# Designing a minibinder against a Persicobacter HPt domain

The target is an HPt domain-containing protein from Persicobacter.

Target sequence: MIEKNTVRMIQPHSTITAPIQPNHFNIHLKLDRFCEEDLSLKKELTHLYRKSFIDFQMSFGNFLANKDYEAFRFLNHKLYSSFELLELHELKKTMSEAMEWFKDGNFDPAVQKELCQRVEKMCRQIIYELDQISQ

Starting binder sequence: SKRKKVLEMIAQFLEDNKDSGKTADELLIDAQKEFTEKLKGDKEEQKILYVLVQVLHDSVDENNLTPEQLKALVEEMIAQ

Co-folded model of the target and the binder:
């Protein structure tokens, strides 16, 4: 018997949010394109970027919680080249939103929380992709 | 090589700004902004710039380098 409640339904008209993919940012492709045949350079950049994004993940929330605009500005500028080389447009947009949060001066806690959650989620994915290259 | 060219540009920028009063990290930010525009006609040179600046930022942070020590590091990298 078999009822078919099956649905695998799956929802063809769905507006589902796609599941997080293991290569959402395609970091390995962007590093491969730049480093070409220089595997030693690729290994070094992978380690440097991994360390940088771990530091970013740990620091971003503290800079917003302490309203430390100068530290945020330096962090944003220090990572500029990685944002461009790895084509991290979504993270750049989030950093622009954080800049606006600092500059409007209201320090809305709901906006702060939402920015920190986005940065945490994106950094987890970036670090995961860098870890897969290091393996 | 393009890598050596970009390193030489960074070294000259550090020398030209040695009396600015800025930290090594601030000088790297300034160099990156200036050279992103100057190298806009060659995307590979821009990508090399972005990578080298990140390597140098990390070295500045790990070793607390002064602008003079940063310049010495860049000159050592040119000689390799």
């Amino acid at each position: 018997m078999i009822e078919k409640n099956t649905v695998r339904m799956i929802q063809p008209h769905s507006t589902i949010t796609a599941p997080i993919q293991p290569n959402h940012f395609n970091i390995h492709l962007k590093l491969d394109r730049f480093c070409e045949e220089d595997l030693s350079l690729k290994k070094e950049l992978t380690h440097l970027y991994r360390k940088s994004f771990i530091d970013f993940q740990m620091s971003f929330g503290n800079f917003l919680a302490n309203k430390d605009y100068e530290a945020f500005r330096f962090l944003n500028h220090k990572l500029y080249s990685s944002f461009e080389l790895l084509e991290l447009h979504e993270l750049k947009k989030t950093m622009s939103e954080a800049m606006e949060w600092f500059k409007d001066g209201n320090f809305d806690p709901a906006v702060q929380k939402e920015l920190c959650q986005r940065v945490e989620k994106m950094c987890r994915q970036i670090i995961y992709e860098l870890d897969q290259i290091s393996q | 090589s393009k890598r050596k060219k970009v390193l030489e540009m960074i070294a000259q920028f550090l020398e030209d700004n040695k009396d600015s009063g800025k930290t090594a990290d601030e000088l790297l930010i300034d160099a990156q902004k200036e050279f992103t525009e100057k190298l806009k006609g060659d995307k590979e040179e821009q990508k090399i710039l972005y990578v080298l600046v990140q390597v140098l930022h990390d070295s500045v942070d790990e070793n607390n380098l002064t602008p003079e020590q940063l310049k010495a590091l860049v000159e050592e990298m040119i000689a390799q």

Every structure and binding outcome here is a computer prediction, and none has been measured.

## Binder helices 2 and 3

What happens if the binder takes I29->N and D58->A, when I29 rests on the target's H77 and D58 only grazes the target's L48, S52 and K78? The pair is predicted to impair binding severely, and the mutant has no reliable pose. Losing a hydrophobic contact or a negative charge could each be responsible.

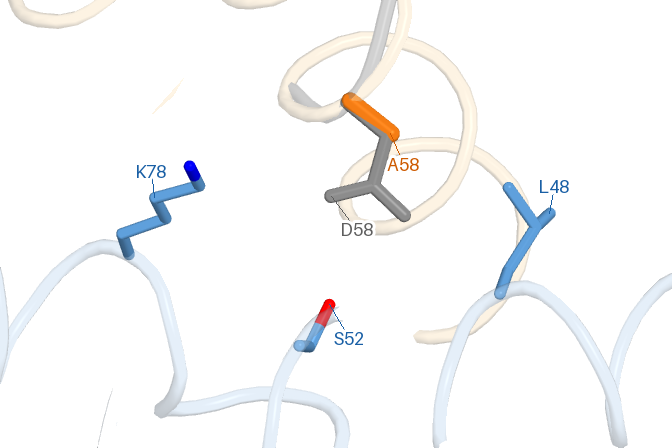
D58->A is overlaid on the earlier pose near target L48, S52 and K78, with the old side chain gray, the new one orange and target residues blue. These views use one predicted model apiece and draw its polar contacts as dashes; only those that persist from model to model count as bonds in the text.

Can K47, which lies against the target's F34, take the charge-preserving mutation K47->R? This alone is predicted to impair binding greatly. No dependable pose emerges, so we can only infer that arginine's broad tip fits this spot poorly.

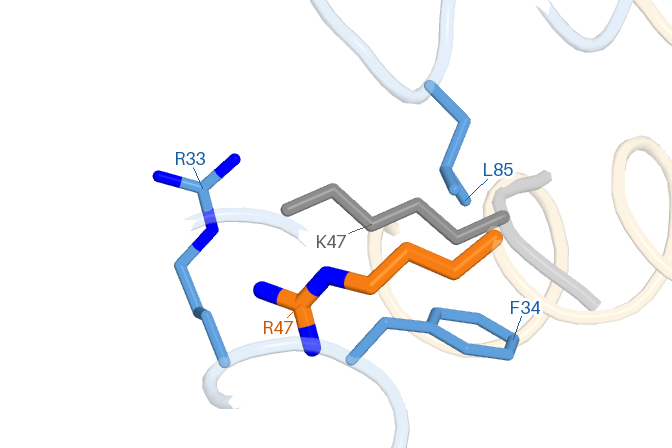
K47->R is overlaid on the earlier pose beside target R33, F34 and L85.

What about E26->I with D58->S, where E26 merely brushes the target's F74 and D58 skims its L48, S52 and K78? The prediction is impaired binding, with no trustworthy pose. Both mutations remove an acid near basic target residues, so charge may matter even where contact is light.

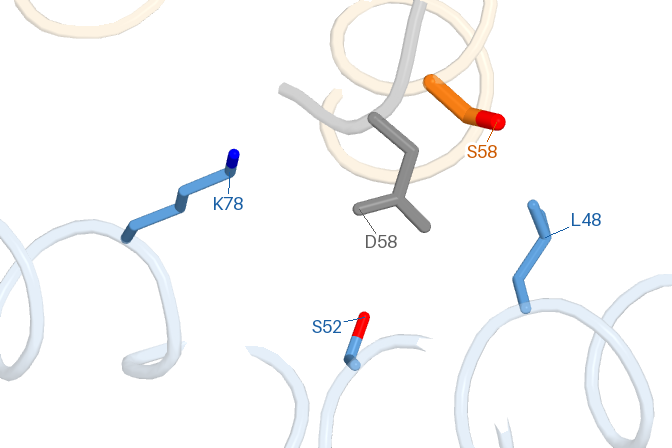
D58->S is shown with target L48, S52 and K78.

Suppose K47->R is paired with Q32->S, changing the residues that touch the target's F34 and Y80, respectively? Binding is predicted to be impaired, and the pose is again uncertain. Arginine was harmful on its own, so this says little about the serine.

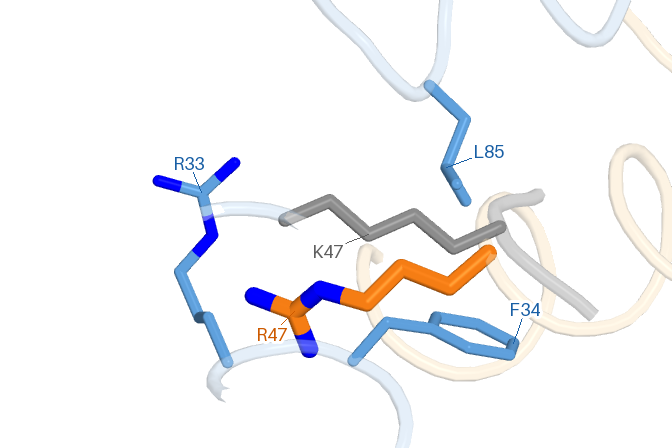
K47->R is superimposed on the earlier pose, with target R33, F34 and L85.

How do I29->T and Y50->H fare, replacing residues that sit on the target's H77 and S81? Predicted binding is essentially unchanged, and the starting design remains the incumbent. T29 hydrogen-bonds to the target's H77 and touches its Y80, while H50 lies against its F34 and L85. These contacts may simply make up for those given away.

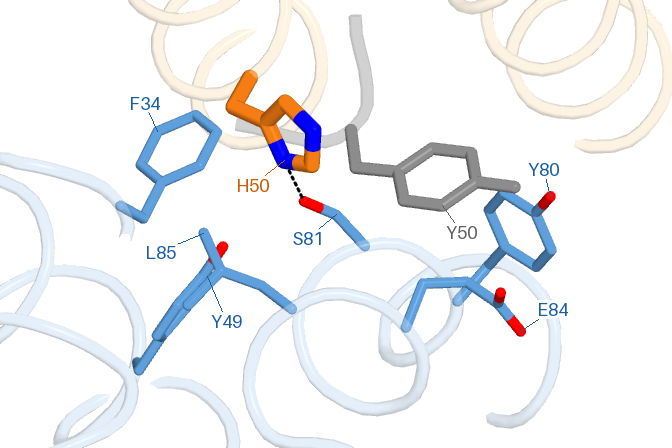
Y50->H is shown among target F34, Y49, Y80, S81, E84 and L85.

## The leucine patch and the charged edge

What do Q32->V and V51->L do, given that Q32 leans on the target's Y80 and V51 on its L45? They are predicted to improve binding greatly, and this mutant becomes the incumbent. V32 keeps the Y80 contact, and L51 reaches the target's L41 and E44. The binder's Q54 also gains a hydrogen bond to the target's S81, though the binder's V55 leaves the target's L48. Leucine's extra reach may seat helix 3 better.

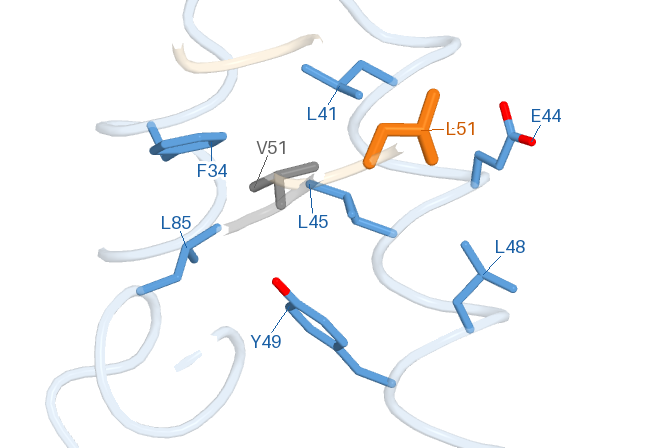
V51->L is shown with target F34, L41, E44, L45, L48, Y49 and L85.

Can amides stand in for acids through D58->Q and D61->Q? D58 is only lightly in contact, while D61 touches the target's F74 and forms a salt bridge with its K78. The mutant is predicted to impair binding sharply and has no convincing pose. Glutamine cannot form that salt bridge, a plausible cause, although the two mutations are not tested separately.

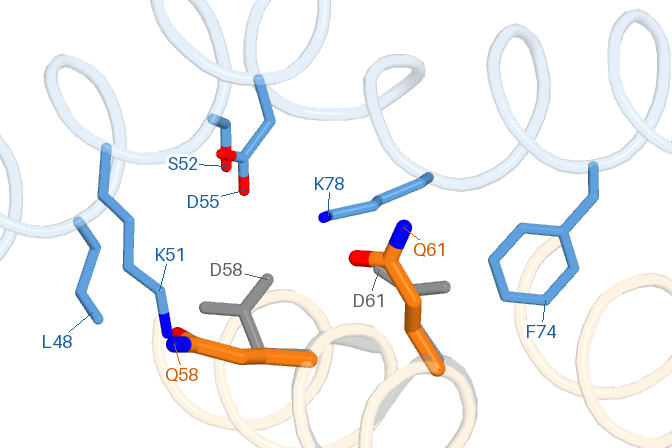
D58->Q and D61->Q are overlaid on the earlier pose near target K51, S52, D55, F74 and K78.

What if L51->V reverses the mutation that meets the target's L41 and E44, while V32 stays? Predicted binding is heavily impaired, and no reliable pose remains. This isolates the binder's L51: V32 cannot sustain the gain without it. Valine is probably too short to fill this hydrophobic patch.

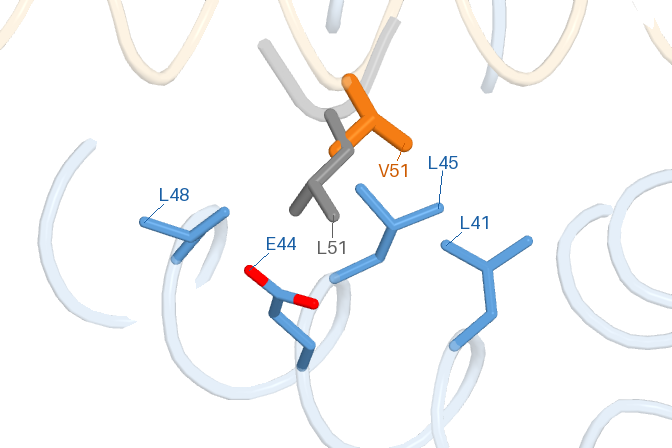
L51->V is shown against target L41, E44, L45 and L48.

How much does E62->N matter, when the binder's E62 forms a salt bridge with the target's K51? It is predicted to impair binding by a wide margin. The shorter, neutral N62 hardly reaches that lysine, and farther away the binder's K47 loses a hydrogen bond to the backbone of the target's C35. The charge pair likely anchors this end of helix 3.

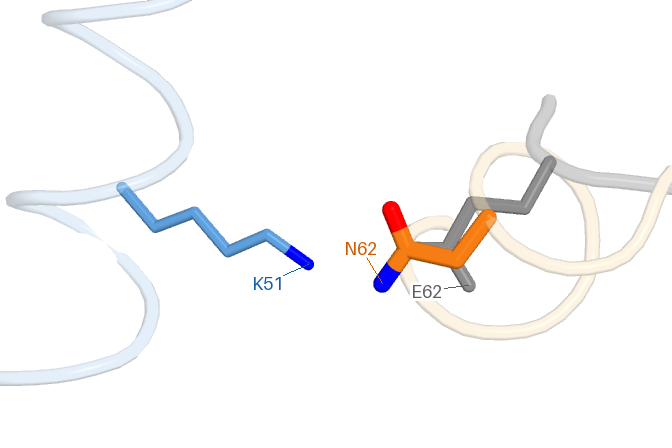
E62->N is shown beside target K51.

## Around the target's F34

In the incumbent, the binder's K47 touches the target's F34, C35 and L41, hydrogen-bonds to the C35 backbone and pairs with the target's E36. What follows from K47->Q together with P67->V, at a helix 4 position with no steady target contact? A large impairment of binding is predicted, without a dependable pose. The lost salt bridge could matter, but so could an effect of replacing proline on the binder's own fold.

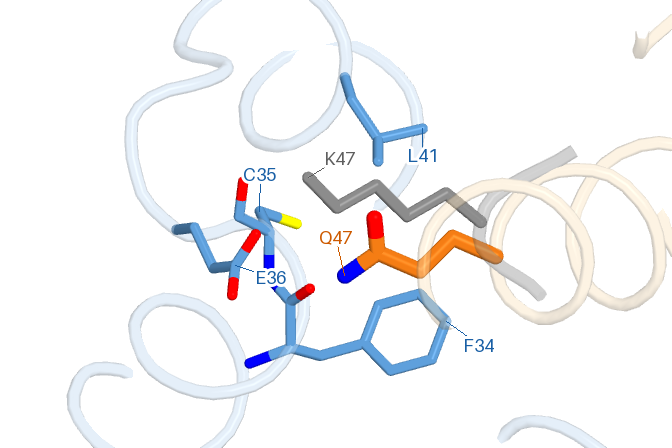
K47->Q is overlaid on the earlier pose near target F34, C35, E36 and L41.

What about K47->M with Y50->F, changing that same lysine and a tyrosine that rests on the target's F34, S81 and L85? This mutant is predicted to impair binding severely, and its placement is uncertain. Both mutations strip away a polar tip, so added hydrophobicity is apparently not enough here, though neither can be blamed individually.

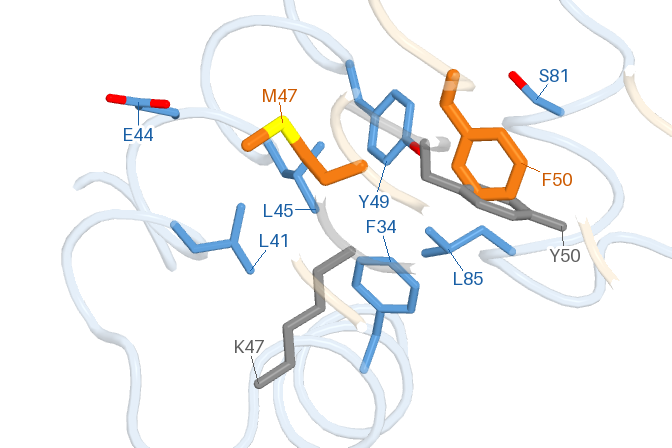
Y50->F and K47->M are shown with target F34, L41, E44, L45, Y49, S81 and L85.

How does K47->Q do alongside Q54->F? Besides the lysine's contacts around the target's F34, this affects Q54's packing on the target's L48 and Y49 and its hydrogen bonds to the target's S52 and S81. The pair is predicted to impair binding. The pose shifts, with F54 against the target's L45, L48, Y49 and S52, and Q47 against its F34 and L85. Binder helix 2 loses polar links to the target's R73 and H77. A bulky ring that cannot bond to the serines may be displacing the binder.

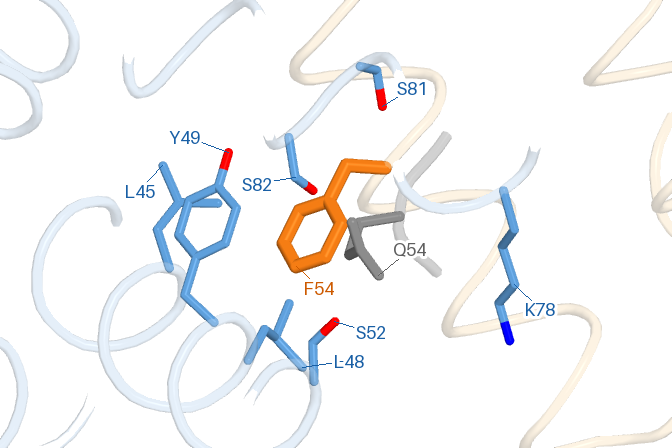
Q54->F is shown among target L45, L48, Y49, S52, K78, S81 and S82.

And if K47->Q, at that same site by the target's F34, comes with I29->Y, where isoleucine lies on the target's H77 and Y80? Binding is predicted to improve greatly, and both mutations enter the incumbent. Y29 covers the same two target rings, perhaps more fully. Q47 hydrogen-bonds to the backbone of the target's F34 and touches its F34 and L41. Neither mutation can take sole credit, but the salt bridge to the target's E36 is evidently dispensable in this combination.

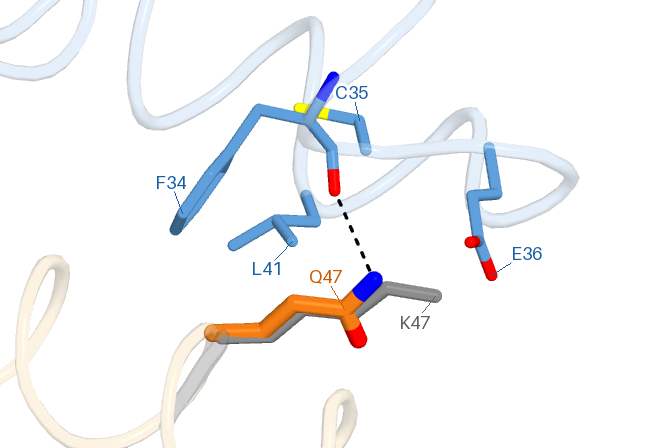
K47->Q is shown with target F34, C35, E36 and L41.

## The aromatic face and its neighbors

What does H57->F do where the binder's histidine meets the target's H77 and K78? It is predicted to improve binding, and it is carried forward. F57 keeps both contacts and adds the target's F74, so a larger, nonpolar ring seems to suit this surface. Nearby, the binder's T23 gains a hydrogen bond to the target's R73, and the salt bridge to that arginine passes from the binder's E26 to its D25.

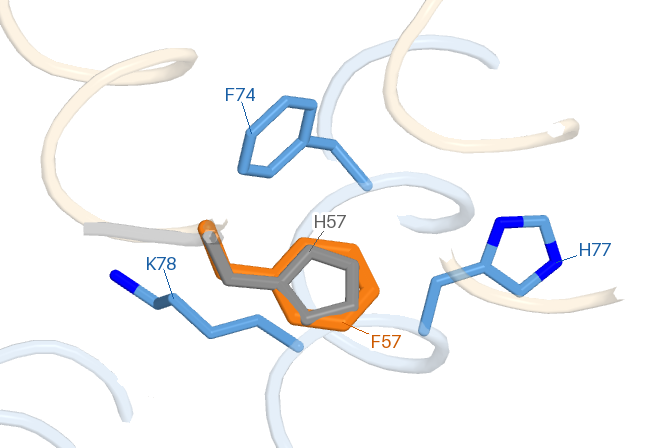
H57->F is shown against target F74, H77 and K78.

What comes of E26->V and D58->E, now that E26 rests on the target's R73 and D58 forms a salt bridge with the target's K51? Predicted binding stays about level, so the incumbent stands. V26 still touches that arginine, while E58 pairs with the target's K51 and K78 and hydrogen-bonds to its S52. The longer acid also approaches the target's D55, and repulsion there may offset the added bonds.

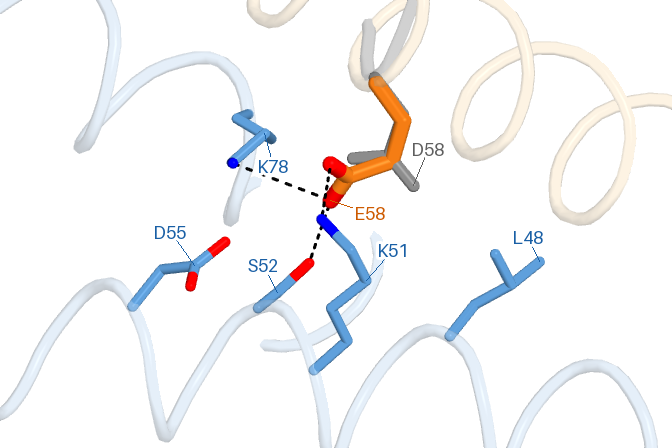
D58->E is shown with target L48, K51, S52, D55 and K78.

Consider Y29->W with K33->E: how will they affect a site where the binder's Y29 covers the target's H77 and Y80, and its K33 also leans on that Y80? The mutant is predicted to impair binding strongly. W29 keeps both ring contacts, but E33 has no steady partner, and the binder's T23 loses its bond to the target's R73. Either tryptophan's bulk or the charge reversal could be at fault.

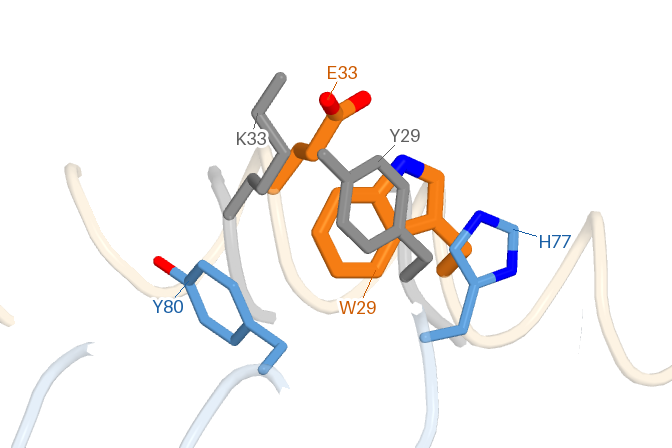
Y29->W and K33->E are shown beside target H77 and Y80.

What does Y29->F alone do, removing the hydroxyl from the ring on the target's H77 and Y80? It is predicted to leave binding much the same, and the incumbent keeps tyrosine. F29 touches both residues, suggesting that the hydroxyl contributes little.

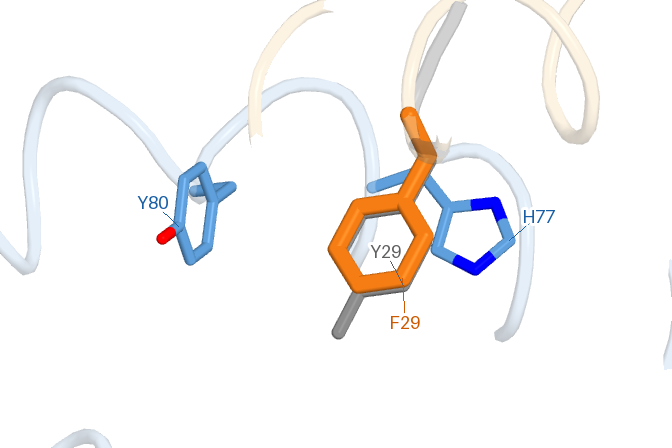
Y29->F is shown against target H77 and Y80.

Can another hydrophobic residue serve in F57->L, where phenylalanine spans the target's F74, H77 and K78? The mutation is predicted to impair binding. Of those three, L57 retains only K78. Since histidine also fares worse than phenylalanine, the position seems to call for both a broad ring and nonpolar character.

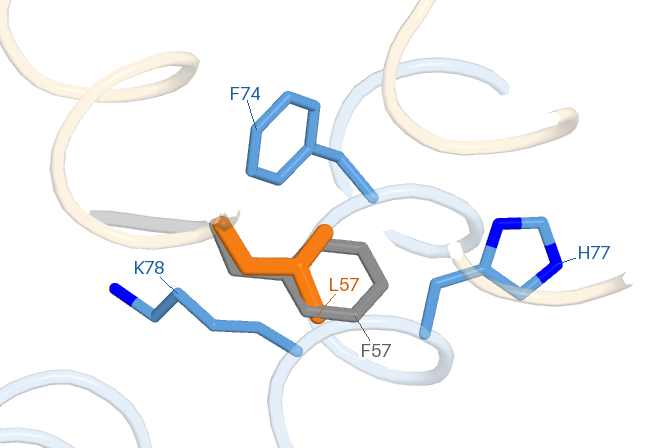
F57->L is shown with target F74, H77 and K78.

What of K33->R and D61->E, when the binder's K33 lies on the target's Y80, and D61 touches the target's F74 and pairs with its K78, close to its D55? No appreciable change in binding is predicted, and neither mutation is kept. The new residues preserve the same charges and contacts, which probably explains the tolerance.

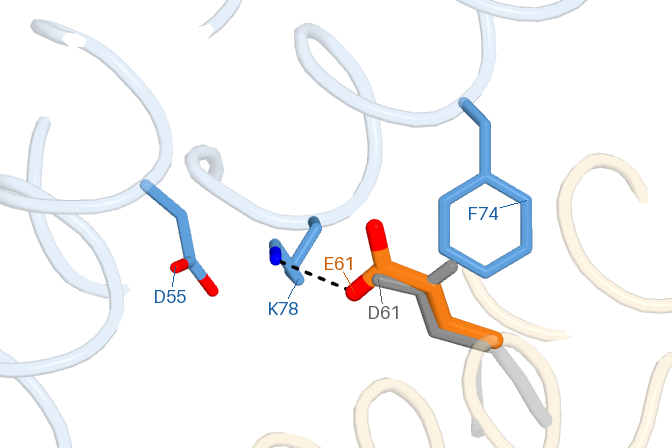
D61->E is shown among target D55, F74 and K78.

## The interface as a whole

The best design carries I29->Y, Q32->V, K47->Q, V51->L and H57->F. It is predicted to bind far better than the starting design, with a confidently modelled interface.

Final binder sequence: SKRKKVLEMIAQFLEDNKDSGKTADELLYDAVKEFTEKLKGDKEEQQILYLLVQVLFDSVDENNLTPEQLKALVEEMIAQ

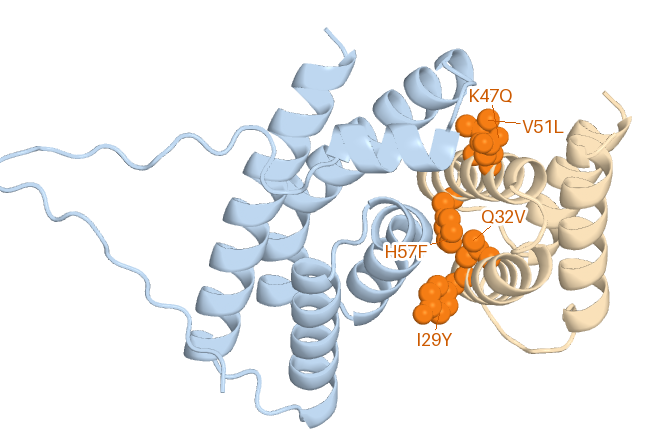
The final complex has the target in pale blue, the binder in pale orange and side chains that differ from the start as orange spheres.

The predictions favor well-fitted hydrophobic residues along binder helix 3. The clearest cases are leucine at 51, against the target's L41, E44 and L45, and phenylalanine at 57, across the target's F74, H77 and K78. On helix 2, tyrosine and phenylalanine serve equally at 29 over the target's H77 and Y80, with V32 and a basic residue at 33 alongside.

They also favor polar residues around this packing. The binder's Q47 bonds to the backbone of the target's F34, next to the binder's Y50, and its Q54 bonds to the target's S52 and S81. Acids at binder positions 58, 61 and 62 meet the target's K51 and K78, with the strongest evidence for E62. The binder's T23 and D25 engage the target's R73, though neither is tested by mutation.

The predictions argue against valine at binder position 51, leucine at 57, arginine at 47 and asparagine at 62. Neutralizing 58 or 61, placing a ring at 54, putting tryptophan at 29 and reversing the charge at 33 also look unfavorable, but those warnings rest on paired mutations and are less certain.